Designing a minibinder for an ATP-dependent zinc protease from Moritella

Target sequence, possibly a single domain of the protease: MKNTNILQTPKIAIASVLSLVFLNGCAMTQNKANTAIVIQQQAQIETILQQQQQILTTLQSQPDKFSEQDKAIKKLTAQLDDLSTTTQVKKAAPIMVPVIAKTNNDYTNKVLLGQEEWVWFDELQTNFKSRVDTGATTSSLNATEIVKFERDGKDWVKFNLSHKDGSAVFPMEAPVVRTIKIRQTNATDALRRYVVNLPIELGDINTETEFTLADRSRMIFPILLGRTFLKDIAIVDVAQEYTQPKKQATANKKQPTSAKKGAN

Starting minibinder, 75 residues: DDPVISEAAEEQREMRQFLEDLLRRLPGLSPEEKRRRAKEYGESLVAFREAFKGENQAENAELLAIMQAILARVQ

Modelled complex:
Amino acid sequence: MKNTNILQTPKIAIASVLSLVFLNGCAMTQNKANTAIVIQQQAQIETILQQQQQILTTLQSQPDKFSEQDKAIKKLTAQLDDLSTTTQVKKAAPIMVPVIAKTNNDYTNKVLLGQEEWVWFDELQTNFKSRVDTGATTSSLNATEIVKFERDGKDWVKFNLSHKDGSAVFPMEAPVVRTIKIRQTNATDALRRYVVNLPIELGDINTETEFTLADRSRMIFPILLGRTFLKDIAIVDVAQEYTQPKKQATANKKQPTSAKKGAN
Amino acid sequence: DDPVISEAAEEQREMRQFLEDLLRRLPGLSPEEKRRRAKEYGESLVAFREAFKGENQAENAELLAIMQAILARVQ
Repeated sequence: MKNTNILQTPKIAIASVLSLVFLNGCAMTQNKANTAIVIQQQAQIETILQQQQQILTTLQSQPDKFSEQDKAIKKLTAQLDDLSTTTQVKKAAPIMVPVIAKTNNDYTNKVLLGQEEWVWFDELQTNFKSRVDTGATTSSLNATEIVKFERDGKDWVKFNLSHKDGSAVFPMEAPVVRTIKIRQTNATDALRRYVVNLPIELGDINTETEFTLADRSRMIFPILLGRTFLKDIAIVDVAQEYTQPKKQATANKKQPTSAKKGAN
Repeated sequence: DDPVISEAAEEQREMRQFLEDLLRRLPGLSPEEKRRRAKEYGESLVAFREAFKGENQAENAELLAIMQAILARVQ
């Protein structure tokens, strides 16, 4: 079923027929002038009614809002199923290009990042896919089962960090740096998200940065890196992906207590 | 109302950036990569729409339109 739903012709006739009336005489009586005014008013009224009818027809031709969205989602789902099974595509190894190695200025000290990068969590000895997002102020990570608790008189939070597919779940604990308020559609009260500081590695970047704990399970990237991480550290090339090497686990590091694997 | 951003609006902005970025990158991808990413991003959009039904309807229609433009280029 091929239909370009871009076809809209709101070319309401801008050609008013009022210009077709020619005055034939040099003298107009008061009765002729009053008649011309009434005729013009009737034409204007008819034009308004015609426009109102077009508006009503357009509104009546729109399907129920819920039904239209449901059809669009079902169509999309079917299209995605037709794309067949995903074939694993091996990416070429990252190509290290000498980018900036001349003068000591801000551009020579900044790391070039693509819009997607691997982020290493040393405590977990693993990488997570990240989106580098210059449109976001702060960074966030996919956290579930978030539980606040107290340790030594300070607020702490337990949470699970997981990949998009849920294949592995990594329990974490961190001190709460602060909370932020968010509004959910179904909640009468504002909800709070915790902010934590976590050490991360991304290529040669090794730093602690703030993460808002959010449920990102429906997003493609479990990690979002925002401007507070990027400023003074990185330049983003929107045409690149995975410009930094993916770190490998080392044999000599102590492993954290076992991570739970996702169960089906 | 407060300066607090709604959860739906926050995710909608991220989703829009994902889709627009993929649309921009499509010409440089192999046909197999086009299909793989279109499927991955499309499934994410479906999950977003299910989670936030009834919110930001006009903006969500724009997301669907971008996704359809991606699919049209994937073959």

The binder has three helices. The first lies against a target loop that includes Arg216, Arg218, Met219 and Phe221, with the target's Arg131 and Glu241 also in reach. The second touches that loop too and, with the third, meets a helical stretch of the target around Ile73 and Leu76. All structures and binding effects described here are computed, and none has been measured. The starting design is the current lead until a substitution improves on it.

Step 1. E55L replaces a glutamate in the binder's loop between helices 2 and 3, where it hydrogen-bonds to and rests against the target's Thr185. Computed binding goes down. Leu55 finds no lasting partner and the binder adopts a different pose, which suggests that the hydrogen bond helps hold this loop in place.

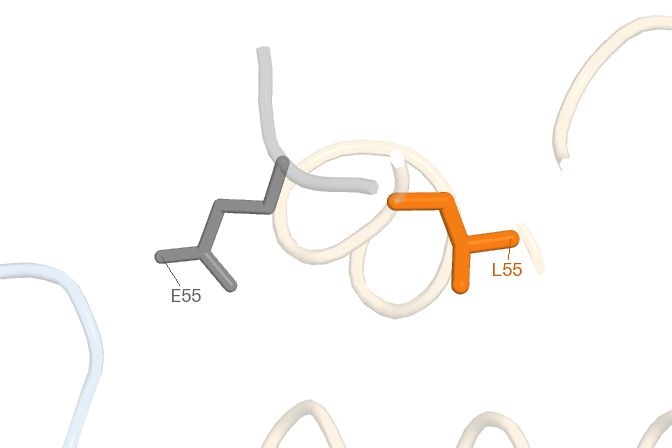
E55L with the old binder overlaid on the new pose, the old side chain gray and the new one orange; target residues, blue in these close-ups, are too distant to appear here. The close-ups each come from a single predicted structure, whose polar contacts are dashed; the text goes by what most predictions agree on, which may be fewer bonds.

Step 2. R25V removes a helix 1 arginine that forms salt bridges with the target's Glu116 and Glu241. Computed binding stays about level, and the substitution is not kept. Val25 only grazes Glu116, and the binder sits differently. The bridges seem dispensable, although the new pose may mask their loss.

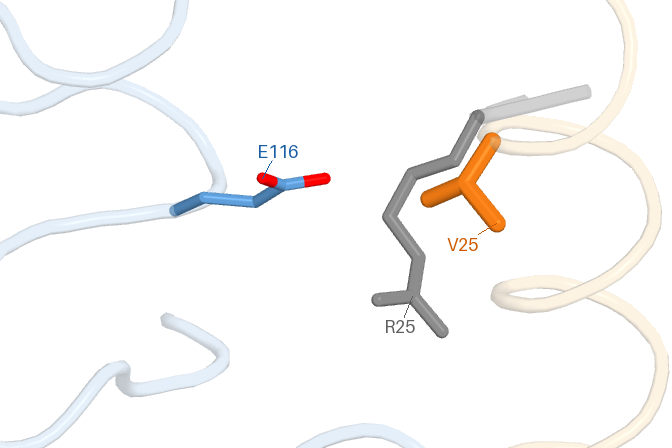
R25V near the target's Glu116, with the old binder overlaid on the new pose.

Step 3. M15A shortens a helix 1 methionine that lies against the target's Met219. The result is a drop in computed binding. Ala15 makes no stable contact, the pose shifts, and the binder's Phe18 also loses touch with the target's Met219 and Arg131. The long nonpolar side chain probably supports the packing around it.

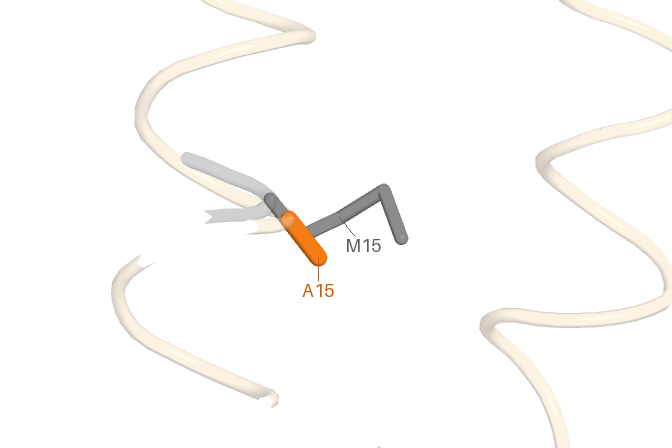
M15A, with the old binder overlaid on the new pose and no target residue near enough to show.

Step 4. K53V alters a binder loop lysine that has no persistent contact with the target. Computed binding hardly moves. Valine finds no partner either, so the starting design remains the current lead.

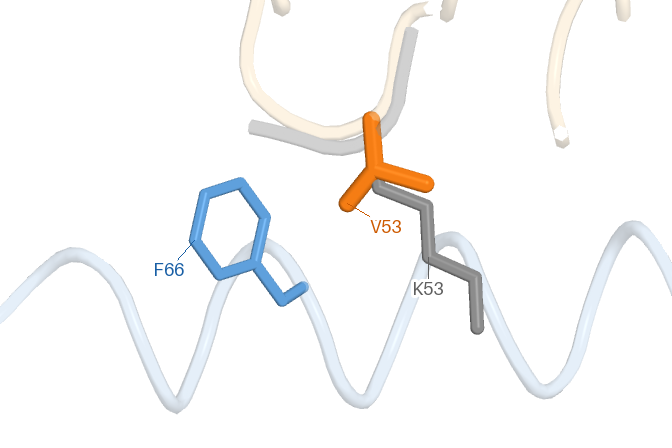
K53V and the target's Phe66.

Step 5. F18Y adds a hydroxyl to the helix 1 ring that rests on the target's Arg131, Met219 and Phe221. Computed binding goes up, and this design becomes the current lead. Tyr18 keeps Met219 and Phe221 and touches Ile220 in place of Arg131. Tyrosine may suit the site because it preserves aromatic packing while offering a polar tip to the loop's backbone, though no hydrogen bond is seen at this stage.

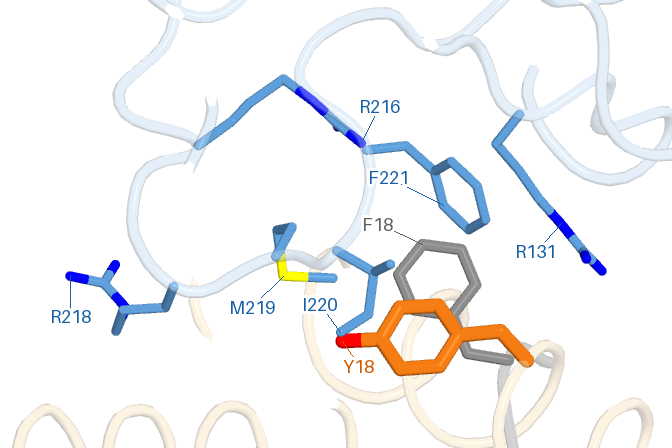
F18Y among the target's Arg131, Met219, Ile220 and Phe221.

Step 6. R37K swaps one positive side chain for another in helix 2, where the binder's Arg37 pairs with the target's Glu241. There is little change in computed binding, so arginine stays. Lys37 bridges to both Glu116 and Glu241 of the target, while the binder's Glu55 loses its hydrogen bond to Thr185. Either base appears to suit this acidic patch.

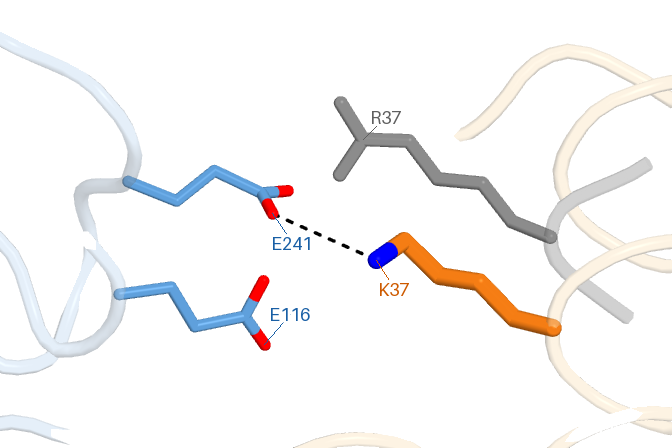
R37K with the target's Glu116 and Glu241.

Step 7. E32F puts an aromatic ring in helix 2, replacing a glutamate that has no stable target contact in the current lead. Computed binding holds roughly steady, and the substitution is dropped. Phe32 also fails to engage the target. The pose shifts, trading some helix 2 contacts for others with no evident benefit.

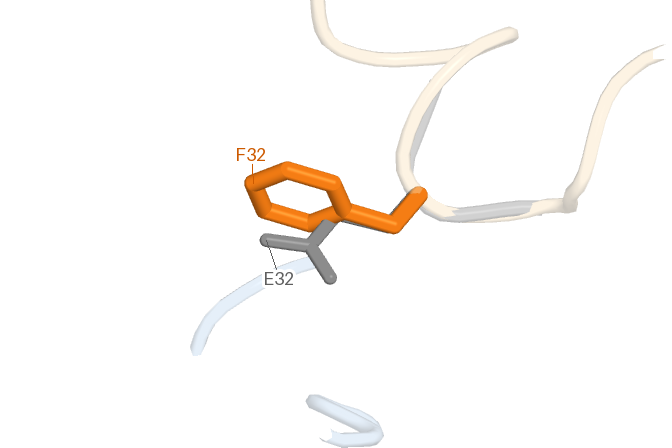
E32F, with the old binder overlaid on the new pose and no target residue within drawing range.

Step 8. E14V replaces a helix 1 glutamate with mixed surroundings: it forms a salt bridge with the target's Arg216 and touches Met219 and Leu224, but lies near the like-charged Asp133. Computed binding falls. Val14 retains both nonpolar contacts and loses the bridge. The binder's Glu11 now pairs with Arg216, and both it and Glu7 let go of the target's Arg218. The original bridge is probably worth more than relief from the nearby repulsion.

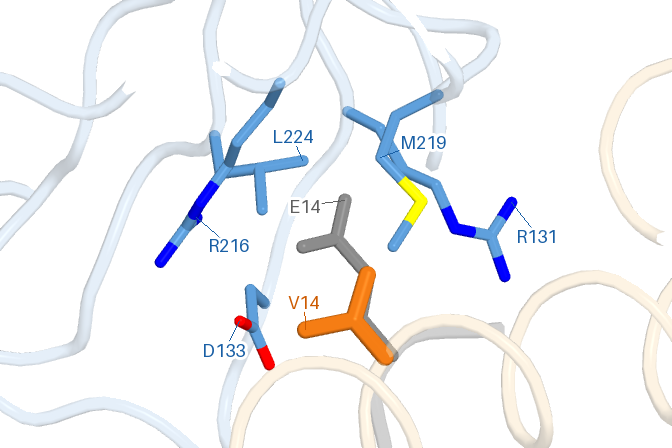
E14V beside the target's Asp133, Arg216, Met219 and Leu224.

Step 9. R35H changes a helix 2 arginine that leans on the target's Leu83. Computed binding is essentially unchanged, and the current lead stands. His35 touches the same leucine, so this contact does not seem to need arginine's length or charge.

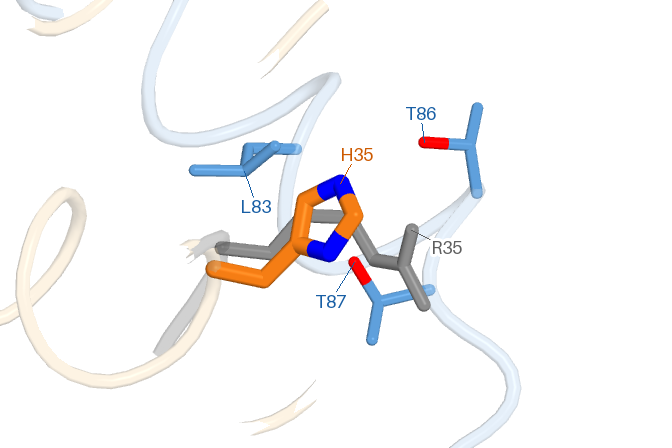
R35H near the target's Leu83, Thr86 and Thr87.

Step 10. E11Q neutralizes a helix 1 glutamate that forms a salt bridge with the target's Arg218 and lies against Met219. Computed binding rises, making F18Y+E11Q the current lead. Gln11 keeps the Met219 contact and hydrogen-bonds to both Arg218 and the backbone of the target's Asp215. The pose shifts, and the binder's Tyr18 gains a hydrogen bond to the backbone of the target's Ile220. An amide can donate hydrogen bonds as well as accept them, which a charged glutamate cannot, and this may explain the better fit.

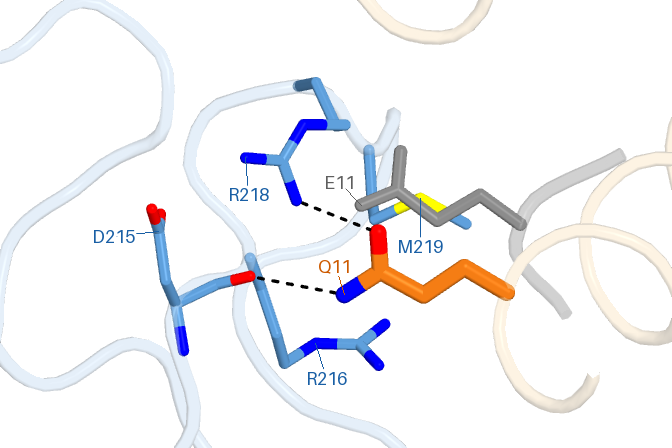
E11Q with the target's Asp215, Arg216, Arg218 and Met219.

Step 11. D21V replaces a helix 1 aspartate that pairs with the target's Arg131 and touches Gln115. Down goes computed binding. Val21 merely brushes those residues and the target's Val238, and the binder's Tyr18 loses its hydrogen bond to the loop backbone. Leaving Arg131 without its acidic partner is a likely cause.

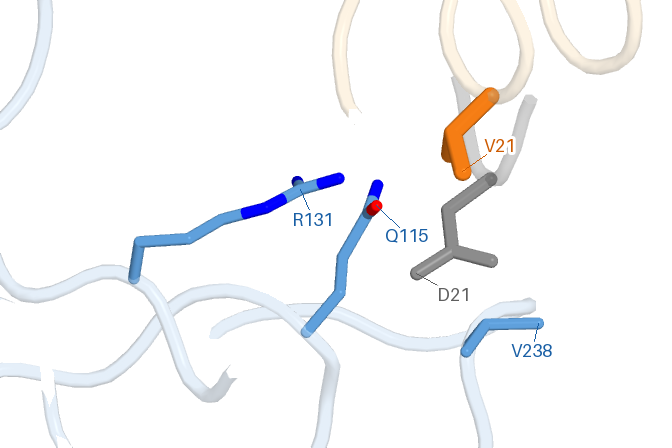
D21V near the target's Gln115, Arg131 and Val238.

Step 12. D2S alters an aspartate in the binder's N-terminal tail that has no lasting hold on the target. Computed binding remains about the same, and the aspartate is retained. Ser2 is equally unattached. The pose shifts and the binder's Ile5 loses a backbone hydrogen bond to the target's Lys181, at no clear cost.

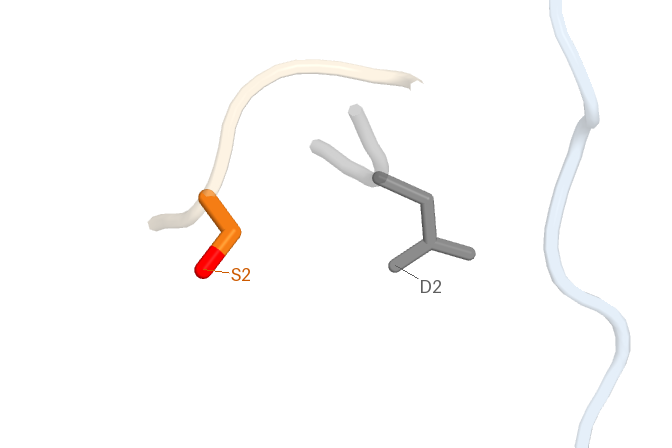
D2S, with the old binder overlaid on the new pose and no target residue close enough to draw.

Step 13. E55M changes the binder's loop glutamate, which in the current lead rests on the target's Thr185 and hydrogen-bonds to both its side chain and its backbone. Computed binding goes down sharply. Met55 has no stable contact, and the binder takes up another pose. As with leucine, a nonpolar side chain apparently cannot replace this polar anchor.

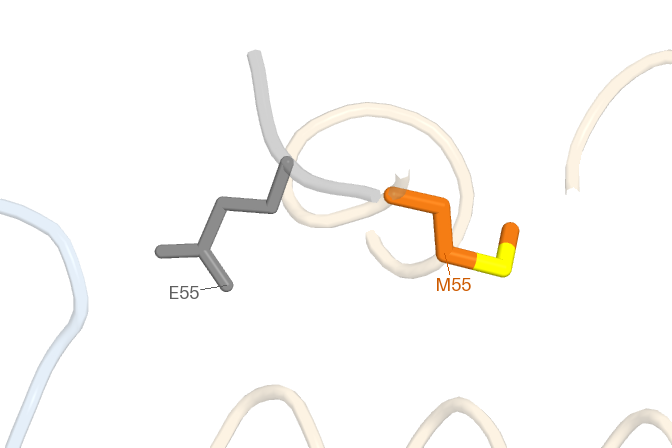
E55M, with the old binder overlaid on the new pose and no target residue near enough to appear.

Step 14. D21W places tryptophan at the binder position where aspartate meets the target's Arg131 and Gln115. This lowers computed binding. Trp21 settles against the target's Gln115, Val238 and Ala239 in a shifted pose. Both a small and a large nonpolar residue now fall short here, pointing to the lost salt bridge as the common cause.

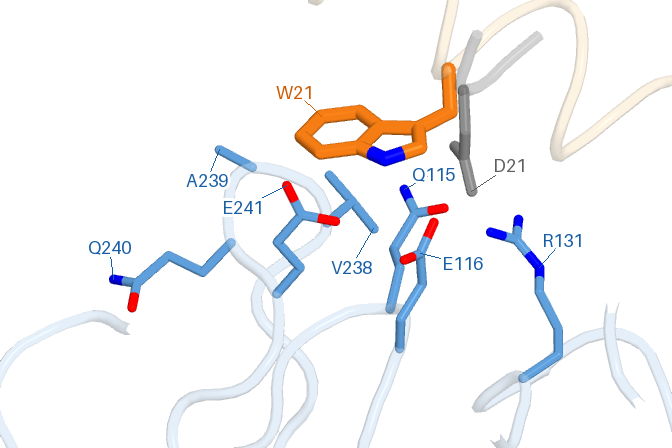
D21W among the target's Gln115, Arg131, Val238 and Ala239.

Step 15. M15K exchanges the binder methionine lying on the target's Met219 for a similarly long but charged side chain. Computed binding declines. Lys15 still touches Met219 and hydrogen-bonds to the backbone of the target's Arg218, but the pose shifts and the binder's Gln11 loses its hydrogen bond to that arginine. Taken with the alanine result, this suggests that the position needs nonpolar character as well as reach.

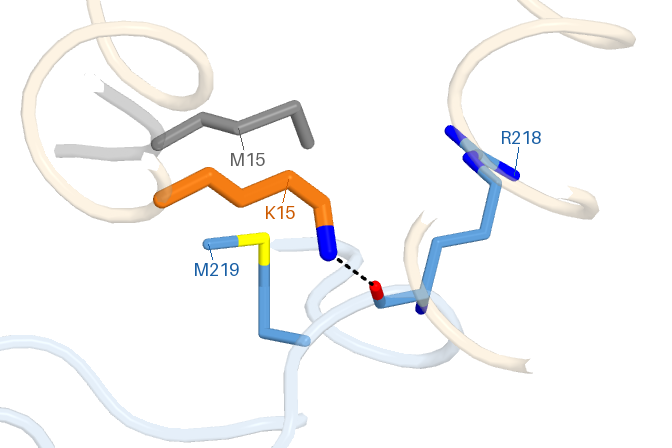
M15K against the target's Arg218 and Met219.

Step 16. Q75L changes the binder's last residue, a glutamine that only just reaches the target's Leu49. The design's computed binding goes down. Leu75 lies against the target's Leu80, a contact that the binder's Val74 loses, and in the shifted pose Tyr18 loses its hydrogen bond to the target's Ile220. Those losses may contribute, but the local contacts alone do not explain the drop.

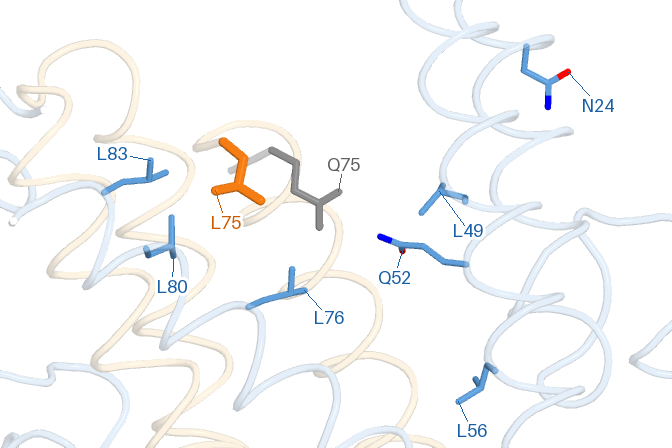
Q75L near the target's Leu49, Leu76, Leu80 and Leu83.

Step 17. R35P introduces proline into helix 2, where the binder's arginine now touches the target's Leu80 and Leu83. Computed binding shows no real change, and the substitution is not adopted. Pro35 has no lasting contact and the pose shifts. Since histidine is also tolerated, packing at this position probably contributes little.

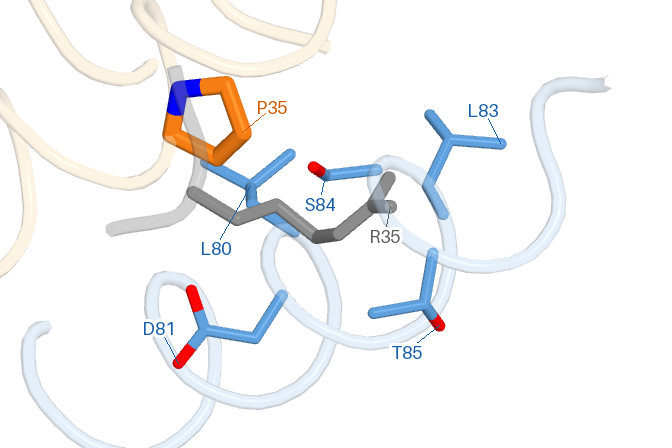
R35P near the target's Leu80, Asp81, Leu83 and Ser84.

The best design overall is F18Y+E11Q. Its computed binding is far above that of the starting design, and its interface is predicted with confidence.

Final sequence: DDPVISEAAEQQREMRQYLEDLLRRLPGLSPEEKRRRAKEYGESLVAFREAFKGENQAENAELLAIMQAILARVQ

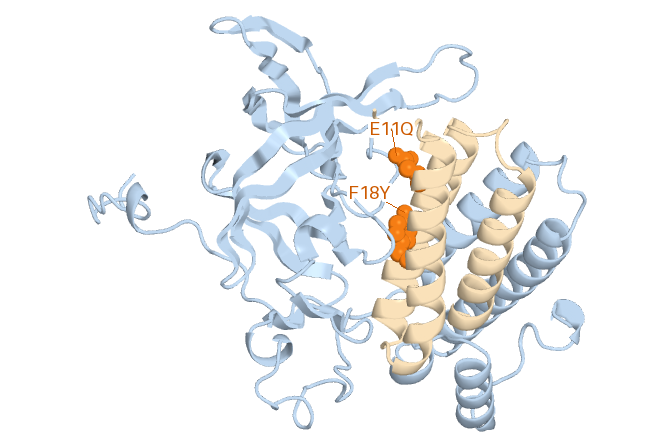
The final complex, with the target pale blue, the binder pale orange and the side chains that differ from the start shown as orange spheres.

The predictions favor a binder whose first helix fits closely against the target loop from Asp215 to Phe221. They prefer tyrosine at binder position 18 for aromatic packing and a backbone hydrogen bond, a neutral amide at 11, and a long nonpolar side chain such as methionine at 15. Acidic residues are favored at binder positions 14 and 21, facing the target's Arg216 and Arg131, along with a glutamate at 55 to hydrogen-bond with the target's Thr185.

Binder positions 2, 25, 32, 35, 37 and 53 tolerate the substitutions tried but gain nothing from them. The predictions argue against nonpolar residues at 14, 21 and 55, against a short or positively charged side chain at 15, and against leucine at the C-terminus. On this target, added hydrophobic contact is not expected to make up for losing one of those polar anchors.